The target is an ECF-subfamily RNA polymerase sigma-70 factor from Chitinophaga.

Target sequence: MELLDRIRQGDEAAFGNFFDEHHANLFFFFRKKTGSDFLAEELVQLTFIKLWNNRHGLNLAVALPVQLFRIARTTLIDKLRTEAVANKRMDALSEALETTVATPSLYEEKEVMERLHAAINKLPPARRTIFRMNRLEGFTHKEIAHHLNISPRTVEHQISHAVRQLLQWLF

Starting minibinder: QLSIAFKIKIAKQLMKIVKNAPDDDDDDDSSEEQKELMKEAEEKLKKLQKEQESEENFKKKINQ

A model of the two together, with the target as the first chain:
Amino acid sequence: MELLDRIRQGDEAAFGNFFDEHHANLFFFFRKKTGSDFLAEELVQLTFIKLWNNRHGLNLAVALPVQLFRIARTTLIDKLRTEAVANKRMDALSEALETTVATPSLYEEKEVMERLHAAINKLPPARRTIFRMNRLEGFTHKEIAHHLNISPRTVEHQISHAVRQLLQWLF
Amino acid sequence: QLSIAFKIKIAKQLMKIVKNAPDDDDDDDSSEEQKELMKEAEEKLKKLQKEQESEENFKKKINQ
């Protein structure tokens, strides 16, 4: 039974395994977009909560990590919109109560992801952008091709070259 | 300078990223090249895991 179908049926263990497998990638996505470890952690939690609560509407024809990142993008936009409103009224108080939210295992995965993204940053600029959009941000080859006004075949070749370079540098 | 354990974690994370691409159907050439790259990566990961086992066994021998 496929992971997506198990999660749709309410299998909490399958969902927990999916969380364990993907939360670090999602954390880095939010960290890059927001510049804040705290906000990134909160957005990871919100995104997985939304995925779970809307699990019955998941598209069986789309890979679950792709749907996760699509939810992540909308969650980010909604959170930033909400924070913009809150910041108009907010001056004082409650940020002083915030402490480090990361667990030891989350810090290790954060460090692993930082090393991996450092390698990604060594990719040539166009290749780096295409790889990030496809593998980290969940855009399909066709969406990237349309956005960048290049052929889907060029997108595929850039991704293949990126994978090859990363394997060479990290191994 | 990275420990063997840390290298293994990085390699596993890279393989997760590469393996879970969005479903975009259709490019058979890229798919075959990616499969070949993944097999090479799995072999290198296995080598690193053997090195980790050897290091751990050596540590046990010293502590006896």

All structures here are predicted, and every statement about binding comes from computed assessments of their interfaces, with nothing measured.

The first variant is Asp27Ser, in the binder's acidic loop, where the aspartate makes no lasting contact with the target. The edit is predicted to be neutral. Ser27 only grazes target Glu156, so there is probably little to gain or lose here. The starting design remains the parent sequence.

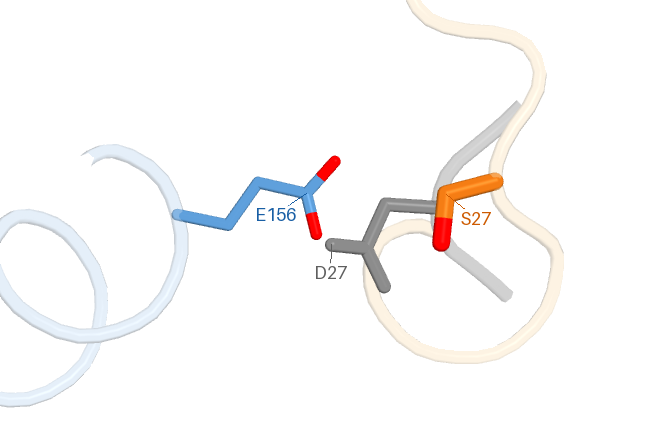
Asp27Ser near target Glu156, with the old side chain in gray, the new one in orange and target residues in blue. Throughout, dashed lines are the polar contacts of just the one model drawn; the description keeps to bonds found in a majority of the models.

Asp29Asn, in the same loop, alters a residue that forms a salt bridge with target Arg153. This too is neutral in silico and is not kept. The amide loses the bridge, and binder Ile10 comes away from target Val112. An ion pair on a flexible loop may be worth little when water competes for both charges.

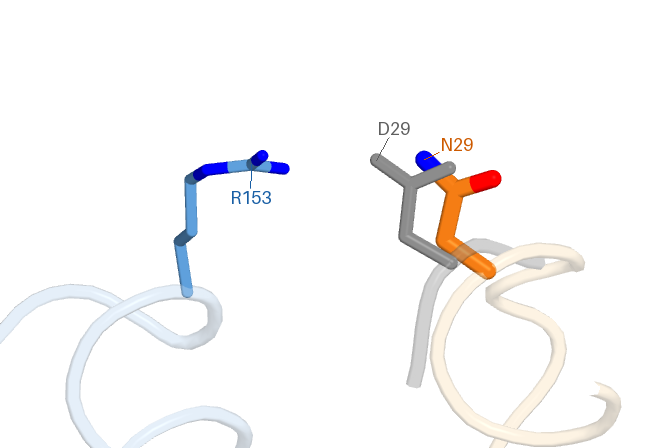
Asp29Asn with target Arg153.

Phe6Gln replaces a ring in the binder's first helix that lies against target Glu111, Val112 and Arg115. The edit is predicted to be beneficial, and the variant becomes the parent sequence. Gln6 only brushes Glu111 and Arg115. Binder Lys7 and Ala11 now reach target Leu170, while binder Ile10 and Leu37 lose target Val112 and Val163, respectively. A polar side chain may suit these charged neighbors better, or removing the ring may let the helix settle differently.

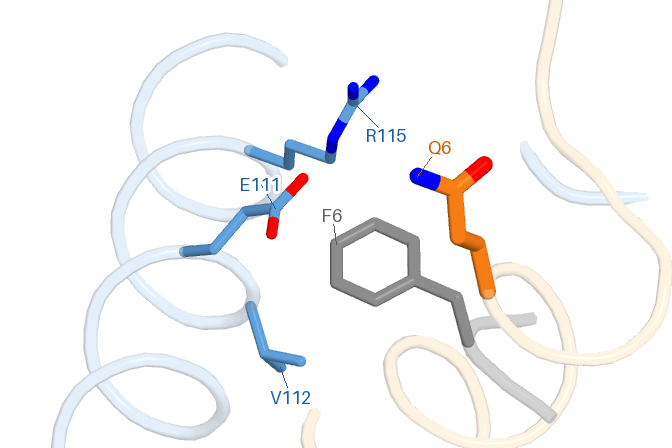
Phe6Gln with target Glu111, Val112 and Arg115.

Next is Lys9Glu + Leu37Asn + Leu45Met. Lys9 pairs with target Glu108 and rests on Val112. In the second helix, Leu37 lightly contacts target Ser160, Val163, Arg164 and Leu167, and Leu45 skims target Phe171. The variant underperforms in silico and is dropped. Glu9 keeps Val112 but loses the salt bridge, Asn37 hydrogen-bonds to the Ser160 backbone while lying against Val163 and Arg164, and Met45 behaves much like the leucine. The new binder contacts with target Leu170 disappear. An acid near Glu108 or an amide against Val163 could each be costly, but the effects cannot be separated.

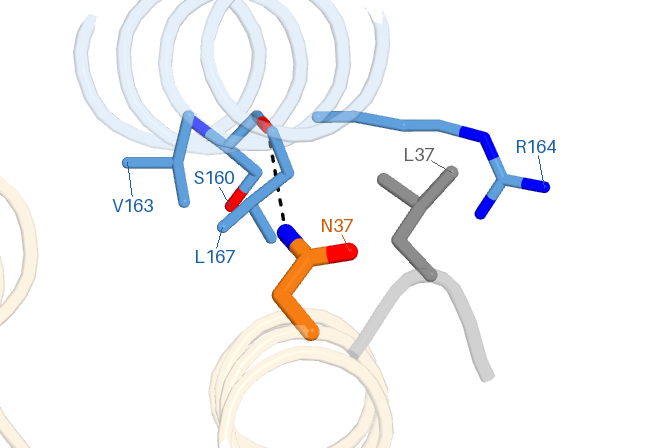
Leu37Asn with target Ser160, Val163, Arg164 and Leu167.

In Asp25Gln + Lys44Gln + Gln52Tyr, only Lys44 starts out engaged, lying against target Phe171. Asp25 in the loop and Gln52 in the second helix have no consistent partner. This combination is predicted to bind more tightly and is adopted. Gln25 leans on target His141 and hydrogen-bonds to it, Gln44 retains Phe171, and binder Met15 also reaches that ring, while Tyr52 stays clear of the target. The new loop anchor is a plausible explanation, though it is not tested alone.

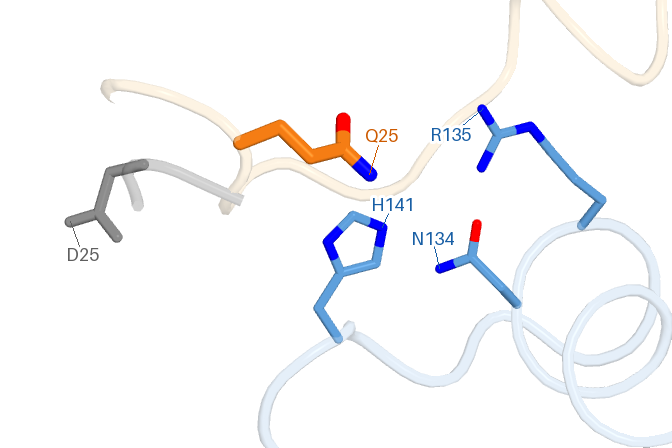
Asp25Gln with target Asn134, Arg135 and His141, the old binder superposed on the new pose.

Leu14Asn + Ile17Met changes the hydrophobic face of the first helix. Leu14 sits among target Leu116, Leu166 and Leu167, and Ile17 against target Arg135 and Leu136. The pair is predicted to be strongly deleterious and is rejected. No reliable binding pose emerges, so there are no new contacts to read. Burying an amide among leucines would be expensive, although exchanging a branched isoleucine for a flexible methionine may also matter.

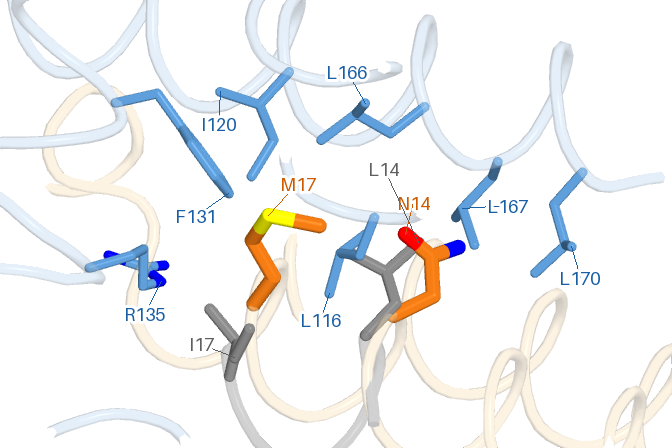
Leu14Asn + Ile17Met placed on the earlier design's pose, with target Leu116, Phe131, Arg135, Leu166, Leu167 and Leu170.

Glu32Lys + Ala41Val falls in the second helix, where Glu32 is free of the target and Ala41 touches target Leu167. The edits are predicted to stabilize the complex, and both enter the parent sequence. Lys32 is still free, and Val41 keeps Leu167. Binder Lys7 and Ile10 gain target Phe171 as contacts with target Trp169 and the one between Lys7 and Leu170 fall away, and binder Asn20 hydrogen-bonds to the backbone of target Arg135. Valine may fill the nonpolar space better, but the charge reversal could contribute too.

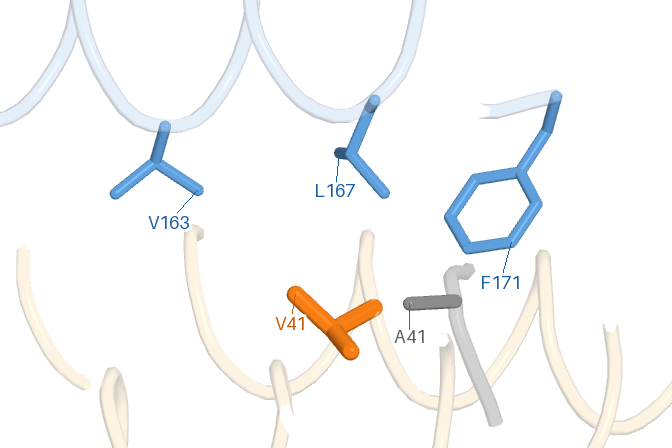
Ala41Val with target Val163, Leu167 and Phe171.

Met15Leu + Glu33Thr follows. Met15 now has no persistent target contact, whereas Glu33 lies against target Glu156, hydrogen-bonds to Ser160 and forms a salt bridge with Arg164. The predicted effect is neutral, so the parent sequence stands. Leu15 is likewise unengaged, and Thr33 trades the Ser160 and Arg164 interactions for a hydrogen bond to Glu156. The polar contacts at this position seem to be exchangeable.

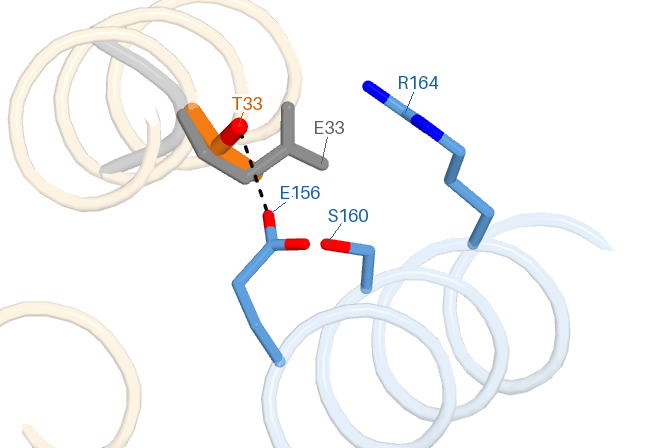
Glu33Thr with target Glu156, Ser160 and Arg164.

Lys9Arg + Asn20Asp + Glu40Ile alters Lys9 at target Glu108 and Val112, Asn20 at the target Arg135 backbone, and Glu40, which pairs with target Arg164. The variant is predicted to bind more weakly and is set aside. Arg9 preserves the lysine's contacts, Asp20 loses the hydrogen bond, and Ile40 turns to target Leu167. The binder also repositions, bringing its Glu33 close to the like charge of target Glu156. Position 20 is a reasonable suspect, since aspartate lacks the amide that can donate a hydrogen bond to a backbone carbonyl.

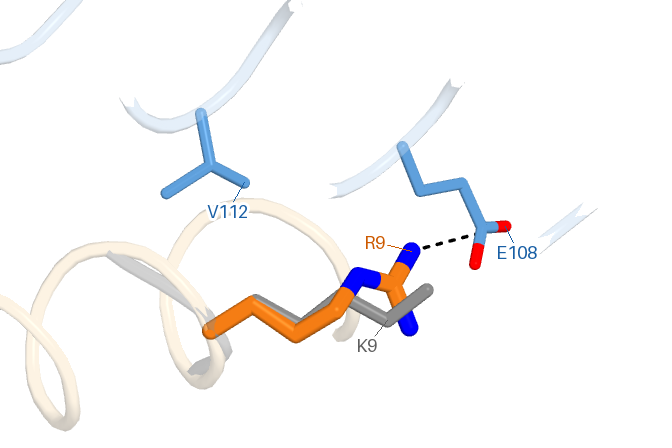
Lys9Arg with target Glu108 and Val112, the old binder superposed on the new pose.

In Lys7Val + Ile17Met + Gln34Glu, Lys7 lies on target Phe171, Ile17 nestles among target Leu116, Phe131, Arg135 and Leu136, and Gln34 hydrogen-bonds to that same arginine. The variant underperforms badly in silico and is discarded. The prediction cannot place it with confidence. Ile17Met has now appeared in two such variants, which suggests that this pocket prefers isoleucine's shape, but other edits accompany it each time.

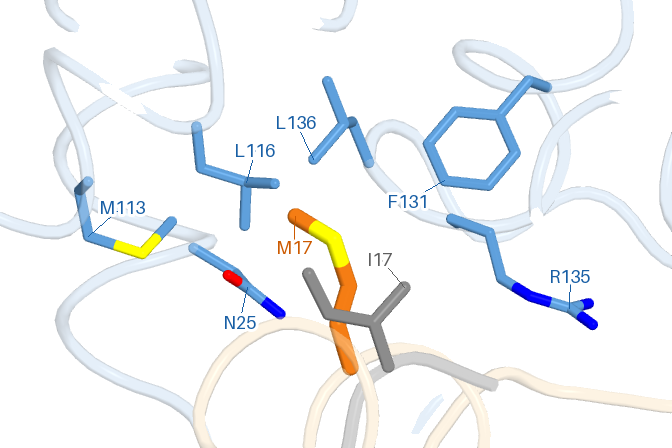
Ile17Met with target Asn25, Met113, Leu116, Phe131, Arg135 and Leu136.

Asp23Pro changes a loop residue that hydrogen-bonds to target Asn134 and His141 and lies against Thr140. It is predicted to be neutral and is not carried forward. Pro23 gives up all of this for a glancing contact with target Ala63. The contacts do not explain the tolerance, though a stiffer loop might offset the loss.

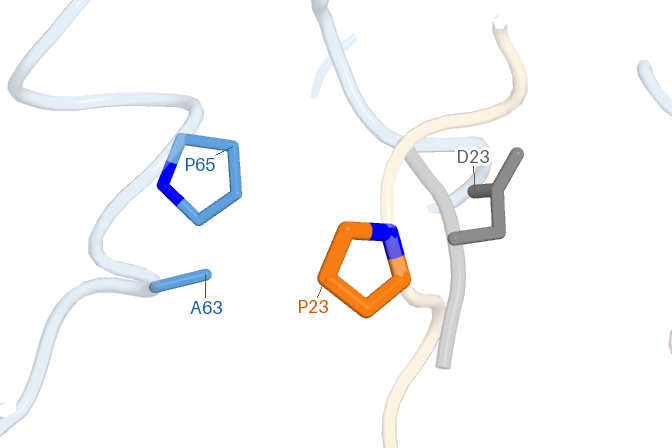
Asp23Pro with target Ala63 and Pro65, the old binder superposed on the new pose.

Ile10Tyr + Leu37Trp + Glu40Asp involves both helices. Ile10 contacts target Val112, Leu170 and Phe171, Leu37 contacts target Ser160 and Val163, and Glu40 bridges to target Arg164. These edits are predicted to destabilize the complex severely, leaving the parent sequence unchanged. No dependable pose is found. Tyrosine and tryptophan may together be too bulky for the space between the helices, and the shorter aspartate may not reach the arginine.

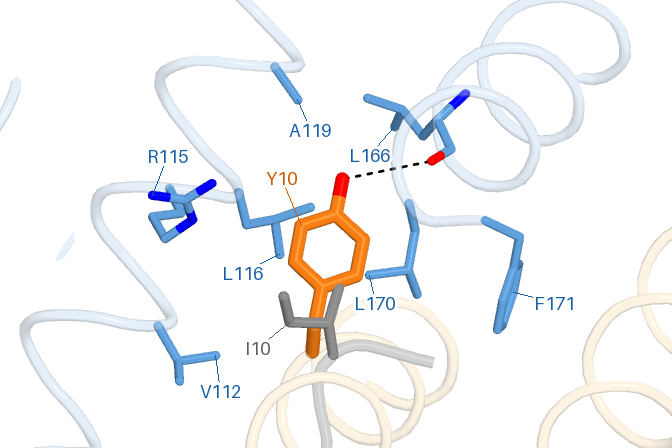
Ile10Tyr with target Val112, Arg115, Leu116, Ala119, Leu166, Leu170 and Phe171.

Lys9His + Glu33Thr + Glu40Leu edits the residues that form salt bridges to the target, Lys9 with Glu108 and both glutamates with Arg164. The variant performs about as well as the parent sequence in silico and is not retained. The binder adjusts its position, with His9 against target Pro104 and Val112, Thr33 hydrogen-bonded to target Glu156, and Leu40 along Arg164. These salt bridges appear dispensable when other contacts replace them, which also makes the loss of Glu40's charge a less likely cause of the earlier setbacks.

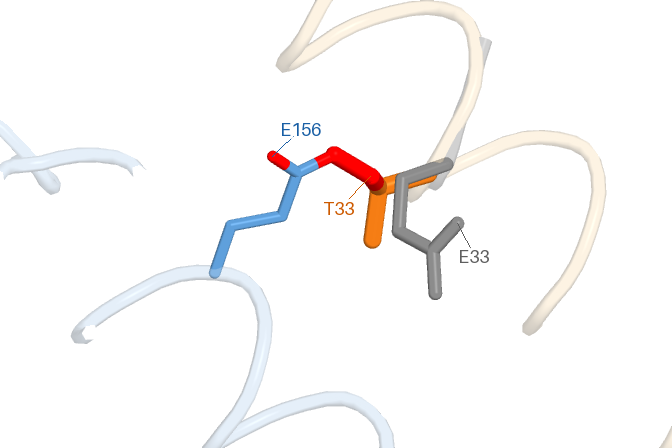
Glu33Thr with target Glu156, the old binder superposed on the new pose.

Asn20Asp + Asp23Val + Val41Ala revisits Asn20 at the target Arg135 backbone, Asp23 at target Asn134, Thr140 and His141, and Val41 at target Leu167. It is predicted to bind much more weakly and is rejected. Asp20 and Val23 both disengage, while Ala41 still touches Leu167. The binder moves, and its Lys7, Ile10 and Ala11 all leave target Phe171 as the earlier contacts with Trp169 and Leu170 return. This largely reverses the rearrangement that accompanied Ala41Val, consistent with valine helping to seat the helices. Because proline was tolerated at 23, losing that aspartate is unlikely to be the whole explanation.

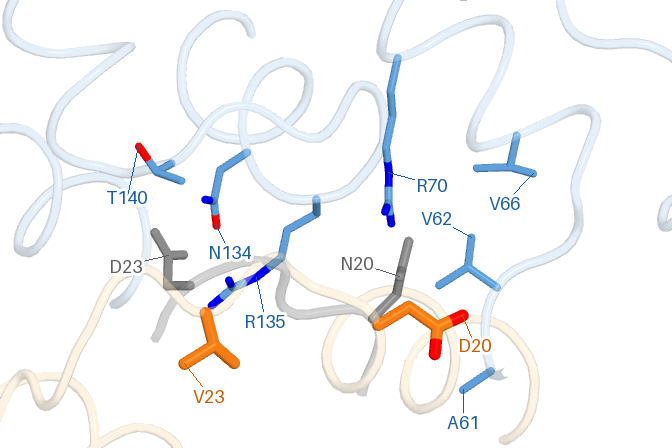
Asn20Asp + Asp23Val with target Val66, Arg70, Asn134, Arg135 and Thr140.

In Met15Leu + Ser30Ile + Leu37Phe, Met15 is unengaged, Ser30 in the loop grazes target His141 and Glu156, and Leu37 rests on target Ser160 and Val163. The variant outperforms the parent sequence in silico and replaces it. Leu15 stays off the target, Ile30 settles against His141, and Phe37 extends its contact to target Arg164. In the adjusted pose, binder Gln13 gains target Leu116, and binder Asp24 pairs with target Lys33, though it also nears target Glu143. Binder Lys7, Leu14 and Val18 lose target Phe171, Leu167 and Val163, respectively. Added nonpolar surface at 30 and 37 is the likeliest benefit, with phenylalanine perhaps fitting where the larger tryptophan could not.

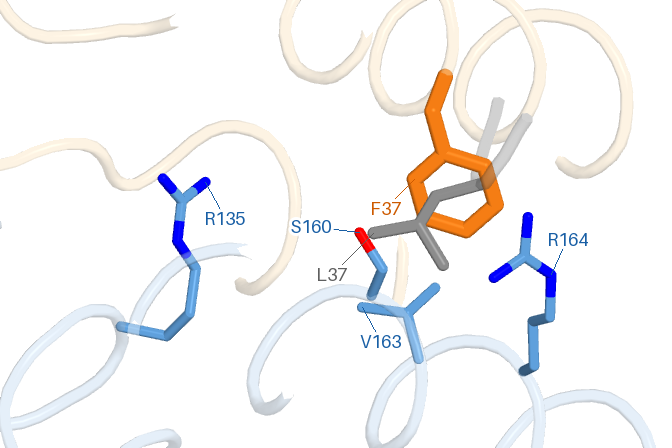
Leu37Phe with target Arg135, Ser160, Val163 and Arg164.

Ile8Val + Ser31Glu combines a first-helix residue that is off the interface with a loop serine that hydrogen-bonds to target Glu156, including through the backbone. The edits are predicted to be deleterious and are dropped. Val8 remains uninvolved, while Glu31 switches to hydrogen bonds with target His141. Binder Ile30 picks up target Pro152 and Arg153, but binder Asp24 loses target Lys33 and binder Ile10 loses target Arg115. Repulsion between Glu31 and Glu156 may displace the loop, although valine could also weaken the helix.

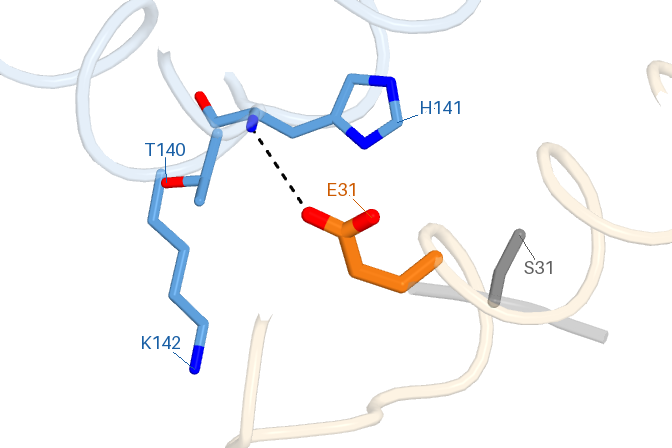
Ser31Glu with target Thr140, His141 and Lys142, the old binder superposed on the new pose.

Lys9Leu changes, on its own, the lysine that pairs with target Glu108 and touches Val112. The edit is predicted to be neutral and is not kept. Leu9 lies against target Glu108, Glu109 and Val112, while binder Gln13 loses target Leu116. Nonpolar contact apparently substitutes for the salt bridge, and every side chain tried here retains Val112.

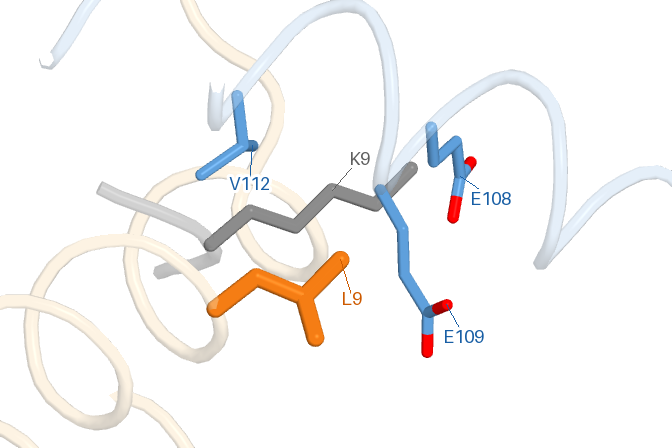
Lys9Leu with target Glu108, Glu109 and Val112.

The best design overall carries Phe6Gln + Met15Leu + Asp25Gln + Ser30Ile + Glu32Lys + Leu37Phe + Ala41Val + Lys44Gln + Gln52Tyr. It is predicted to bind far more tightly than the starting design, with a confidently modelled interface.

Final sequence: QLSIAQKIKIAKQLLKIVKNAPDDQDDDDISKEQKEFMKEVEEQLKKLQKEYESEENFKKKINQ

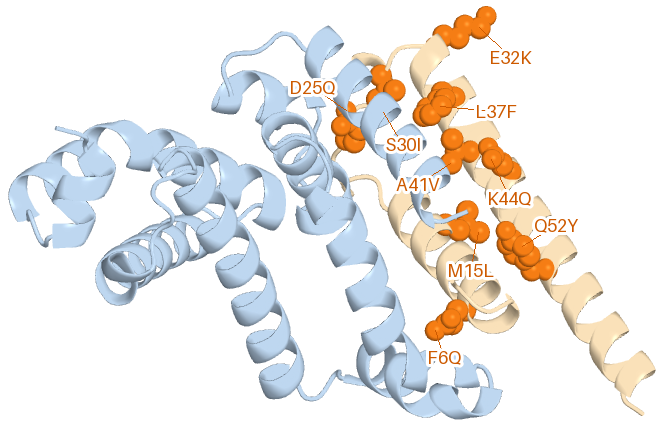
The final complex, with the target in pale blue, the binder in pale orange and side chains that differ from the start as orange spheres.

Against this target, the predictions favor two helices presenting closely fitted hydrophobic side chains. On the first, binder Ile10 meets target Val112, Leu170 and Phe171, and Ile17 meets target Phe131, Arg135 and Leu136. Leu14 is also worth keeping, while position 6 does better with glutamine than phenylalanine. On the second, binder Phe37 and Val41 cover the target surface around Val163, Arg164 and Leu167, and Leu45, Leu48 and Tyr52 gather around target Phe171. In the loop, the predictions favor hydrogen-bonding residues, with binder Asn20 at the target Arg135 backbone, Gln25 at target His141 and Ser31 at target Glu156, supported by a nonpolar Ile30 against His141.

The salt bridges from binder positions 9, 29, 33 and 40 appear replaceable. The edits to avoid are asparagine at 14 or 37, methionine at 17, tyrosine at 10, tryptophan at 37, acids at 20 or 31, and a return to alanine at 41. Each was tried only alongside other edits, so these cautions remain inferences from the predictions.